The target was a beta/gamma crystallin 'Greek key' domain-containing protein from Aspergillus, possibly a single domain of it, with the sequence: MQLLSILPIAALAGTSLAVNWNVTVYTDTKCTEYKSFFTGNQSYGCFSLESFTPEIQSIRAELPEGWTFDGASGGACDYFHTSGGSGCWTQGQGFKSFQVLQSQN

The starting design was a 65-residue helical minibinder: NEIFERYGLSEEERRDLIRIHRRKVRNGNRMDAESKAIAAEPGDRFIQALFQLQLEYQQELAAQQ

Predicted structure:
């Protein structure tokens, strides 16, 4: 019998990287004072927020399952104080860079 | 190329974008003081172009594997 397991496996395997992540950056600590918006569908190794005035104080991450947002107080993804999934993130020193990485585990 | 047209960048903005992009690639994504000063004057349109340019560069590197 033609195995349905082959068809389901092929269908499941074809969709794993189709979703986008979104990162919105704000100048207040409550994700309300919009400044800019970023989106992608692949890991983003580091993006500097140092050009923004005033400094970014909160970030809303909207991530697929298995993705992580990391927010840093340094401008080159150094001094991470925030790491997690989807949510509104803030830290006491503000954000000068971020990365969005797909988990390999 | 296509990013310049998509975001409506002037010739001066295009030169600034390329300069910043090359410096960031060389410096591990850090922005030096000159790059920060250049990026602070243009509006959100310029920053979006920079973000997309570096994303497309990262995608090109990944596709070469």
């Amino acid at each position: 019998m033609q195995l349905l397991s082959i068809l389901p496996i092929a269908a499941l395997a074809g969709t794993s990287l189709a979703v986008n992540w979104n990162v919105t950056v704000y100048t207040d600590t409550k994700c309300t004072e919009y400044k800019s918006f970023f989106t992608g569908n692949q890991s983003y190794g580091c993006f500097s927020l140092e050009s923004f005035t005033p400094e970014i104080q909160s970030i809303r991450a909207e991530l697929p399952e298995g993705w992580t947002f990391d927010g840093a107080s340094g401008g080159a993804c150094d001094y991470f104080h925030t790491s997690g999934g989807s949510g509104c993130w803030t830290q006491g020193q503000g954000f000068k860079s971020f990365q969005v990485l797909q988990s390999q585990n | 190329n296509e990013i310049f047209e998509r975001y409506g960048l002037s010739e001066e903005e295009r030169r600034d974008l390329i300069r910043i992009h090359r410096r960031k690639v060389r410096n591990g994504n850090r922005m030096d003081a000159e790059s920060k000063a250049i990026a602070a004057e243009p509006g959100d349109r310029f920053i979006q172009a920079l973000f997309q340019l570096q994303l497309e560069y990262q995608q090109e590197l990944a596709a070469q594997q």

The site comprised the target's strand residues W21, K35 to T39 and F98, together with loop residues Q42 to S48, E50 to F52, G75, A76 and D78. It thus mixed aromatic, small polar and charged side chains. All structures and binding effects described here were computed, and would need to be confirmed by experiment. The starting design, which could not be placed on the target with confidence, served as the first lead. Each mutant was made from the current lead and compared with it, and all substitutions were in the binder.

## Mutant 1: F51Y

F51Y, in helix 4, was expected to weaken binding. The substitution added a hydroxyl to an aromatic ring, but neither version had a reliable pose, so no contact could account for the difference. The starting design was retained.

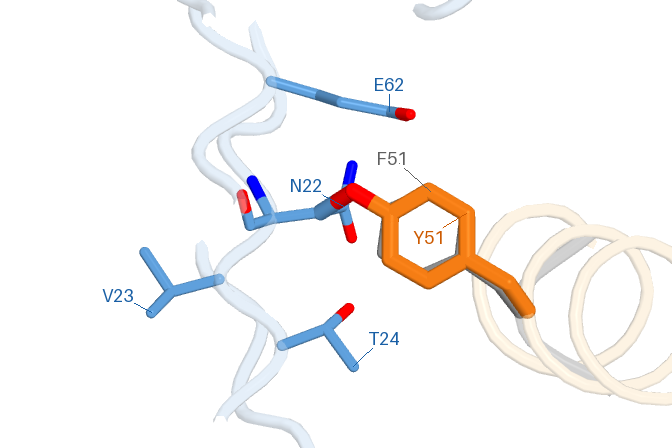
F51Y near target N22, V23, T24 and E62, with the old binder laid onto the new pose, the old side chain in gray, the new one in orange and target residues in blue. Here and below, any dashes link polar atoms that lie close in one sampled model; the description keeps to bonds found in a majority of the models.

## Mutant 2: R30V and M31N

The R30V and M31N variant, modelled with the target, was seemingly a weaker binder. It removed a positive charge and a flexible nonpolar side chain from a binder loop. The pose remained uncertain and the substitutions could not be assessed separately. Neither was kept.

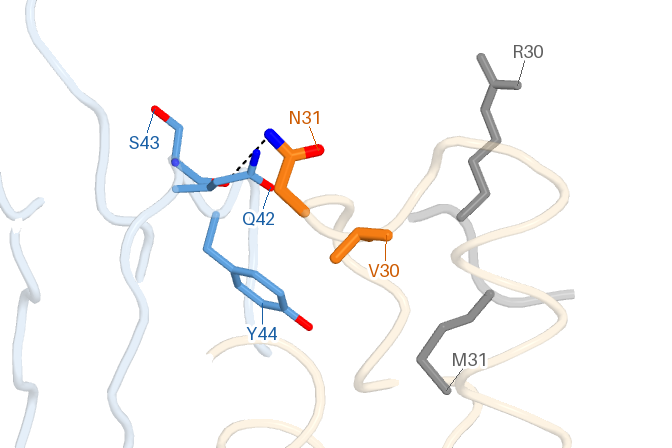
R30V and M31N near target Q42, S43 and Y44, with the old binder laid onto the new pose.

## Mutant 3: P42G and E56Q

P42G and E56Q together gave a predicted improvement on the current lead. Neither G42 in helix 3 nor Q56 in helix 4 touched the target consistently, so contacts did not explain the gain. Greater backbone freedom or the removal of a negative charge may have helped, but neither change was tested alone. Both were carried forward.

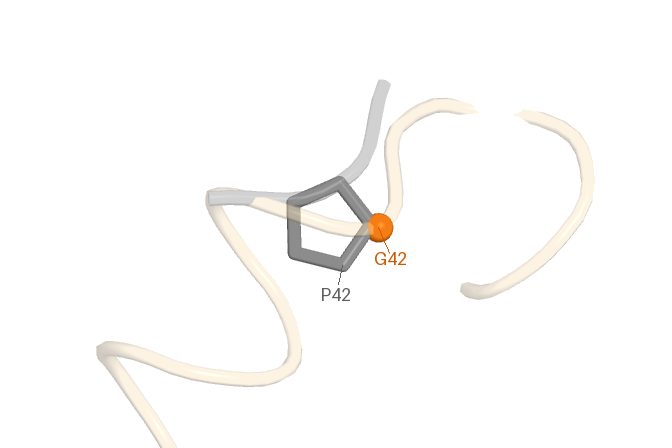
P42G, with no target residue close enough to be drawn.

## Mutant 4: K24M

Under K24M, predicted binding was far better. Position 24, in helix 2, only grazed target S48, whether as lysine or methionine. The new contacts arose in the nearby binder loop, where N29 packed against target C46 and M31 against target E50. An uncharged side chain of similar length may have allowed this loop to settle onto the target. This mutant became the current lead.

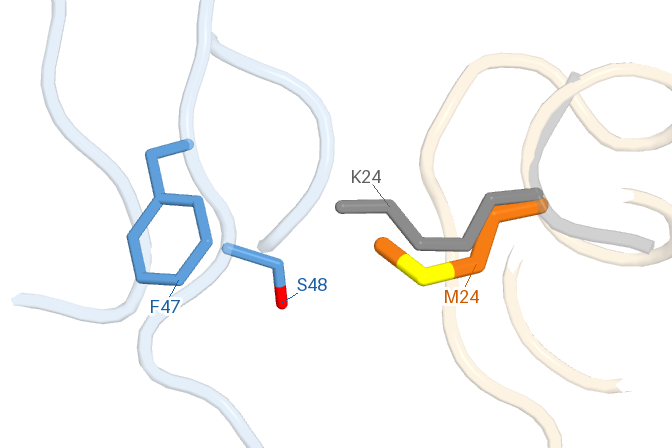
K24M beside target F47 and S48.

## Mutant 5: M31T

M31T was expected to weaken binding greatly. Binder M31 had lain against target S48, E50 and S51, with its backbone hydrogen-bonded to E50. Threonine made a hydrogen bond to E50 but lost the packing, probably because its short, branched side chain could not span the same surface. Methionine was retained.

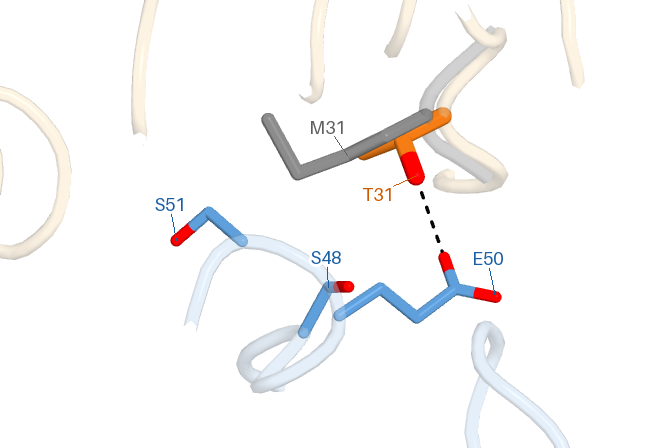
M31T beside target S48, E50 and S51.

## Mutant 6: Q58N

In the modelled complex, the Q58N variant appeared to be a much weaker binder. Q58, in helix 4, had formed a hydrogen bond to the backbone of target G45, whereas asparagine made no lasting contact. The amide group was the same, which suggested that the loss of one methylene had put it out of reach. The substitution was discarded.

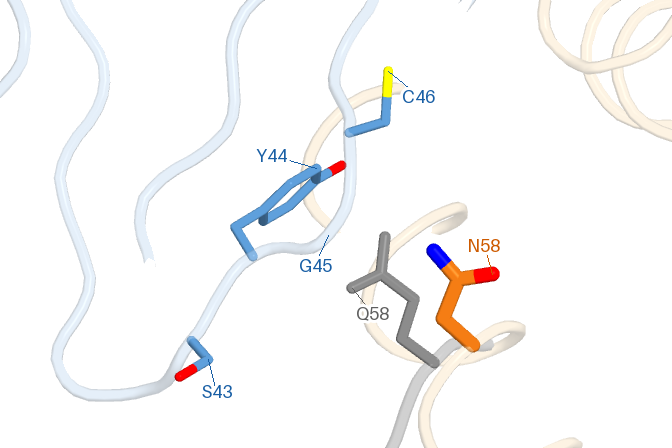
Q58N beside target S43, Y44, G45 and C46.

## Mutant 7: Y7F

Y7F produced no appreciable predicted change from the current lead. Neither ring at this helix 1 position engaged the target steadily, so the hydroxyl had no evident role at the interface. Tyrosine stayed in place.

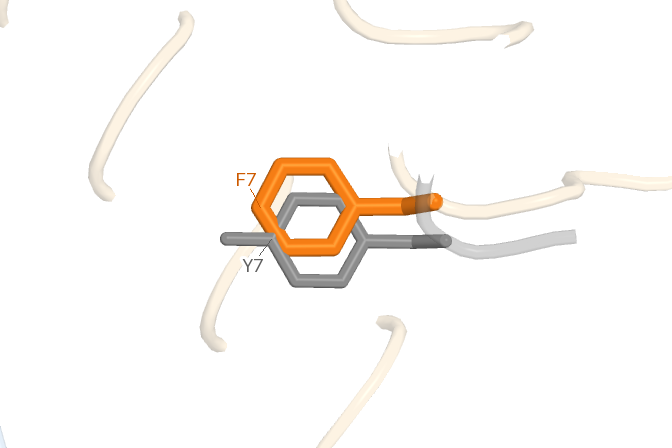
Y7F, with no target residue near enough to be shown.

## Mutant 8: Q59D

With Q59D, computed binding was better. In helix 4, Q59 had only brushed target Q42, but aspartate formed a hydrogen bond with it, as suits a carboxylate facing an amide. Binder Q58 also gained a hydrogen bond to the backbone of target S43, suggesting that this end of the helix sat more securely against the target loop. Q59D was carried into the new lead.

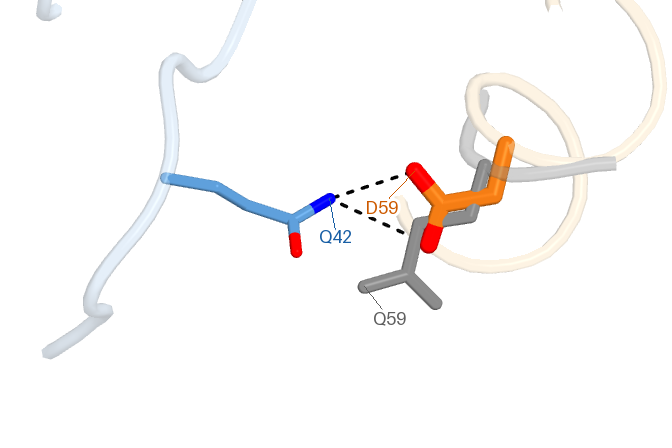
Q59D beside target Q42.

## Mutant 9: R30Q

R30Q was predicted to reduce binding sharply. In the binder loop, R30 had packed on target A76 and formed a salt bridge with target D78. Glutamine preserved the packing but, being neutral, could not form the bridge, and binder M31 also lost its packing on target E50. The charge pair therefore seemed to help hold the loop in place. Arginine was kept.

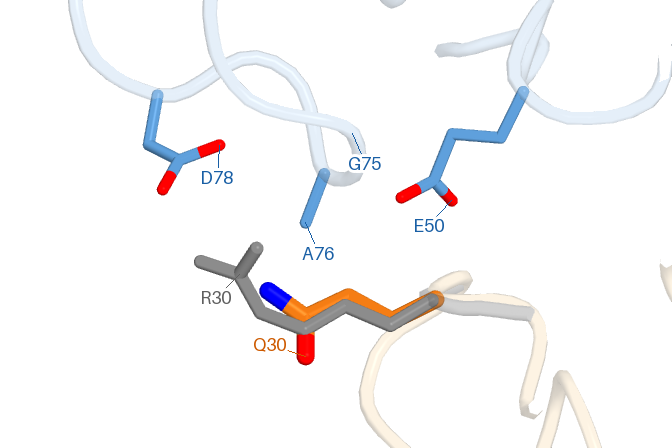
R30Q near target E50, G75, A76 and D78.

## Mutant 10: R30H and L55D

The variant carrying R30H and L55D was modelled as a far weaker binder, and it no longer had a reliable pose. Histidine, shorter and mostly uncharged, was a poor replacement for the arginine paired with target D78. In helix 4, aspartate introduced a charge where L55 had packed against target Q42 and Y44. Either change could have been responsible, and both were dropped.

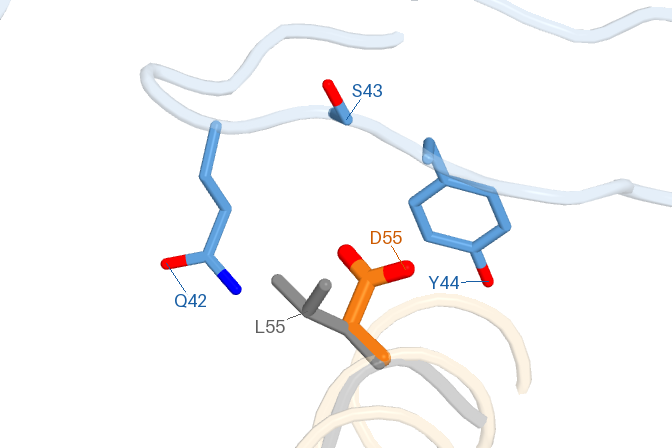
L55D near target Q42, S43 and Y44, with the variant laid onto the earlier design's pose.

## Mutant 11: A40R

A40R was a large predicted regression from the current lead. A40, in helix 3, had made only slight contact with target S51, while arginine formed hydrogen bonds to the S51 backbone and to target T53. However, binder M31 lost its packing on target E50 and S51, and binder D44 its hydrogen bond to target S36. The long side chain apparently displaced contacts worth more than those it added, and alanine was retained.

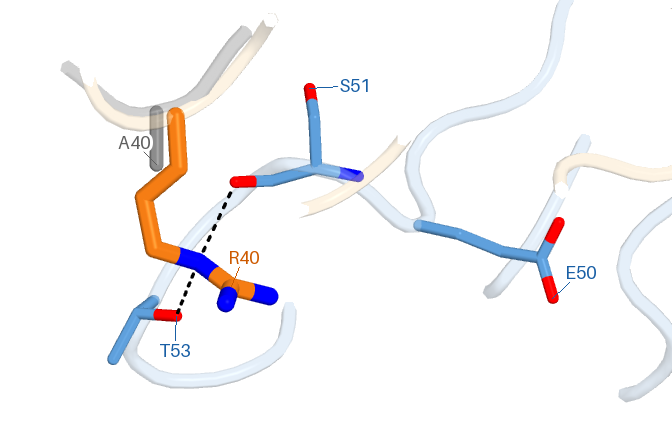
A40R beside target E50, S51 and T53.

## Mutant 12: D44E

Under D44E, predicted binding was essentially unaffected. D44, in helix 4, had been hydrogen-bonded to target S36, whereas the longer glutamate only skimmed target Y34, S36 and F37. That bond may have contributed little, or the light contacts may have compensated for it. The lead was unchanged.

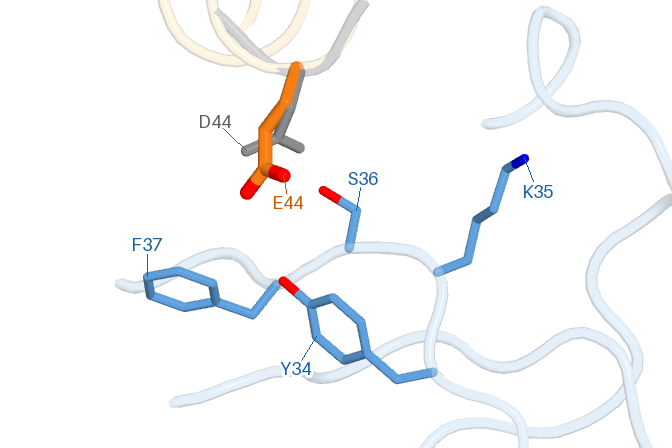
D44E beside target Y34, K35, S36 and F37.

## Mutant 13: L55F

L55F was expected to weaken binding considerably. Like leucine, phenylalanine packed on target Q42 and Y44, and it also reached target G40. Binder Q58, a turn further along helix 4, nevertheless lost its hydrogen bond to the backbone of target S43. The bulkier ring may have held the helix slightly away from the loop. Leucine was kept.

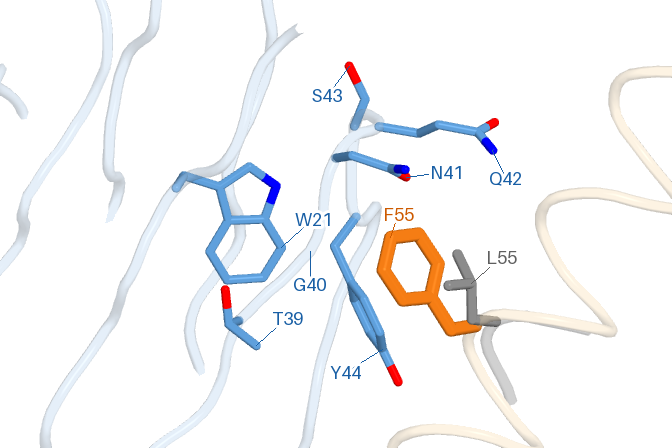
L55F among target W21 and residues T39 to Y44.

## Mutant 14: Y7F and E41K

Modelled with the target, the Y7F and E41K variant seemed no different as a binder. Neither position made steady target contact before or after substitution. Since Y7F alone had also been neutral, the charge reversal at position 41 in helix 3 probably mattered little. Neither substitution was adopted.

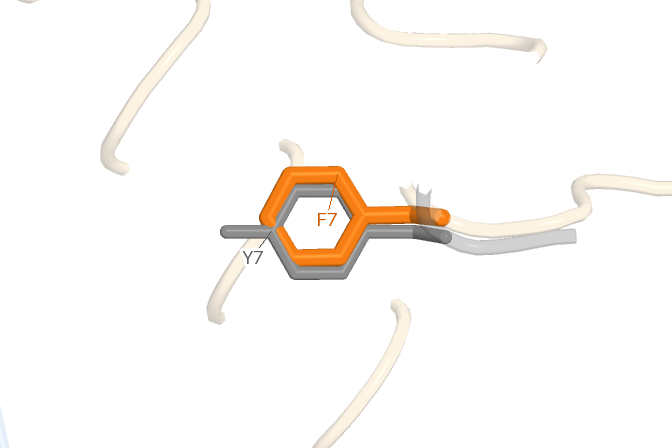
Y7F, shown without target residues because none lay close enough.

## Mutant 15: M24Y

M24Y fell far below the current lead in predicted binding. Where methionine had only grazed target S48, tyrosine packed against it and hydrogen-bonded to the backbone of target C46. Meanwhile, binder M31 lost its packing on target E50, and binder Q58 its bond to the target S43 backbone. As with K24M, this position seemed to act mainly through contacts elsewhere, which a rigid ring may have disturbed. Methionine remained.

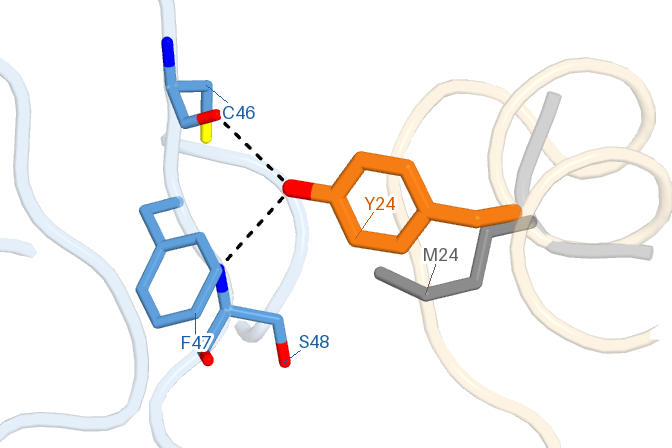
M24Y beside target C46, F47 and S48.

## Mutant 16: L50I and L55F

With L50I and L55F, computed binding was far worse. In helix 4, L50 had lightly touched target Y44 and F47, and L55 had packed on target Q42 and Y44, but the mutant could not be positioned with confidence. L55F alone had been strongly unfavorable while keeping a pose, so the beta-branched isoleucine may have added to the disruption. L50I was not tested by itself, and both leucines were retained.

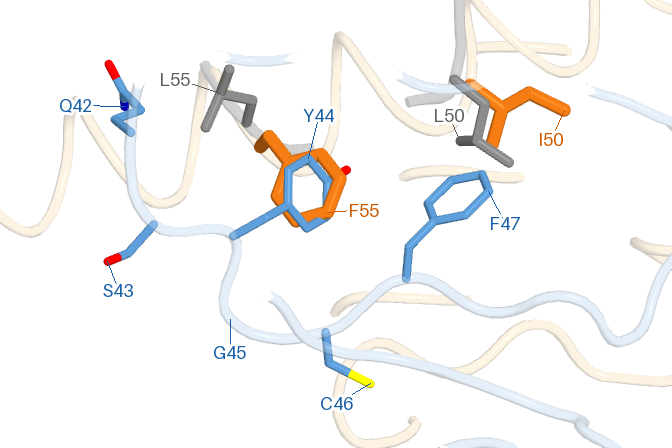
L50I and L55F near target residues Q42 to F47, with the variant laid onto the earlier design's pose.

## Mutant 17: L55R

L55R was expected to impair binding severely. The binder adopted a different pose, in which arginine made only glancing contact with target E62, in place of leucine's packing on target Q42 and Y44. Together with the phenylalanine and aspartate variants, this suggested that the position needed a nonpolar side chain of moderate size. The substitution was not kept.

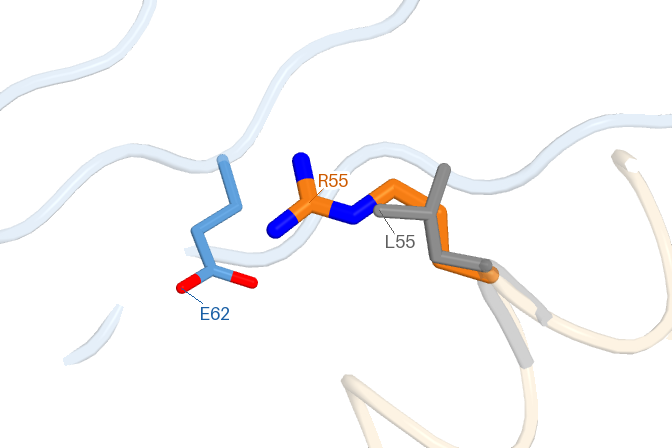
L55R near target E62, with the old binder laid onto the new pose.

## Mutant 18: F51Y

The F51Y variant, this time built on the current lead, was seemingly a far weaker binder in the model. Binder F51 had nestled among target W21, F38, Y44 and F47, with its backbone hydrogen-bonded to Y44. With tyrosine, no reliable pose remained. The hydroxyl probably lacked room or a polar partner in this aromatic pocket, and phenylalanine was retained.

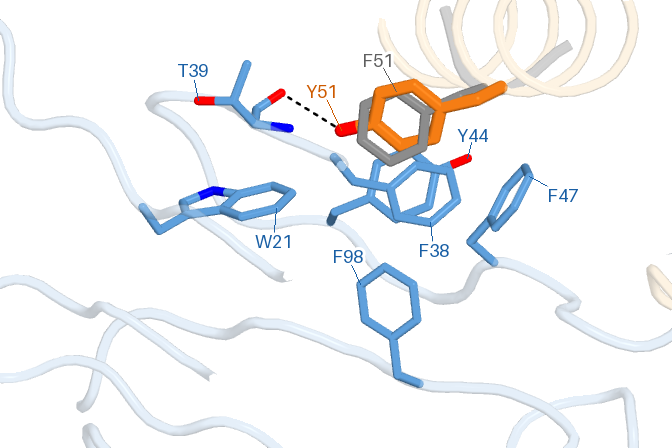
F51Y among target W21, F38, T39, Y44, F47 and F98.

## Final design and requirements of the site

The best design overall was mutant 8, which carried K24M, P42G, E56Q and Q59D. It had a confidently modelled interface and far better predicted binding than the starting design.

Its sequence was: NEIFERYGLSEEERRDLIRIHRRMVRNGNRMDAESKAIAAEGGDRFIQALFQLQLQYQDELAAQQ

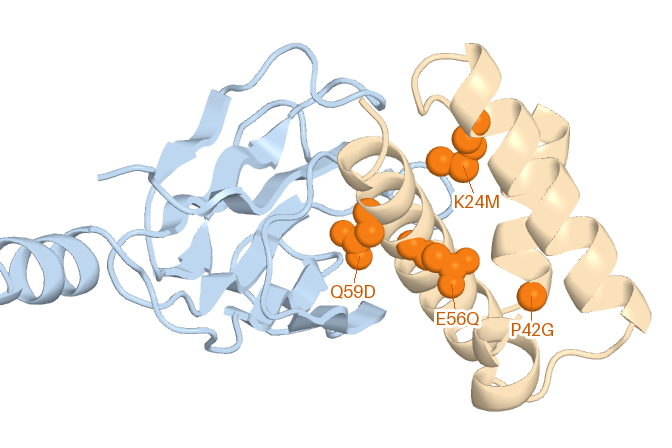
The final complex, with the target in pale blue, the binder in pale orange and the side chains that differ from the start as orange spheres.

The predictions favored a binder that laid helix 4 across the target's aromatic patch. This called for phenylalanine at position 51, among target W21, F38, Y44 and F47, and leucine at 55, against target Q42 and Y44. Binder I47 packed on target F38 and F47, while binder Q48 packed on F38 and bonded to the target F37 backbone, although neither was varied. Further along the helix, the preferred residues were glutamine at 58, long enough to reach the backbone of target S43 and G45, and aspartate at 59, bonded to target Q42.

In the binder loop, the predictions favored a positively charged arginine at 30, paired with target D78, and a long, nonpolar methionine at 31, spread over target S48, E50 and S51. Binder N29 on target C46 and binder K36 on target E50 added packing but went untested. Nearby, methionine at 24 and a small alanine at 40 appeared to let this loop sit well. Binder positions 7, 41 and 44 tolerated the changes tried.

The changes to avoid, according to the predictions, were a hydroxyl at position 51, charge or extra bulk at 55, shorter side chains at 31 or 58, and loss of the positive charge at 30. Larger residues at 24 and 40 were also disfavored, since the contacts they gained came with losses elsewhere in the interface.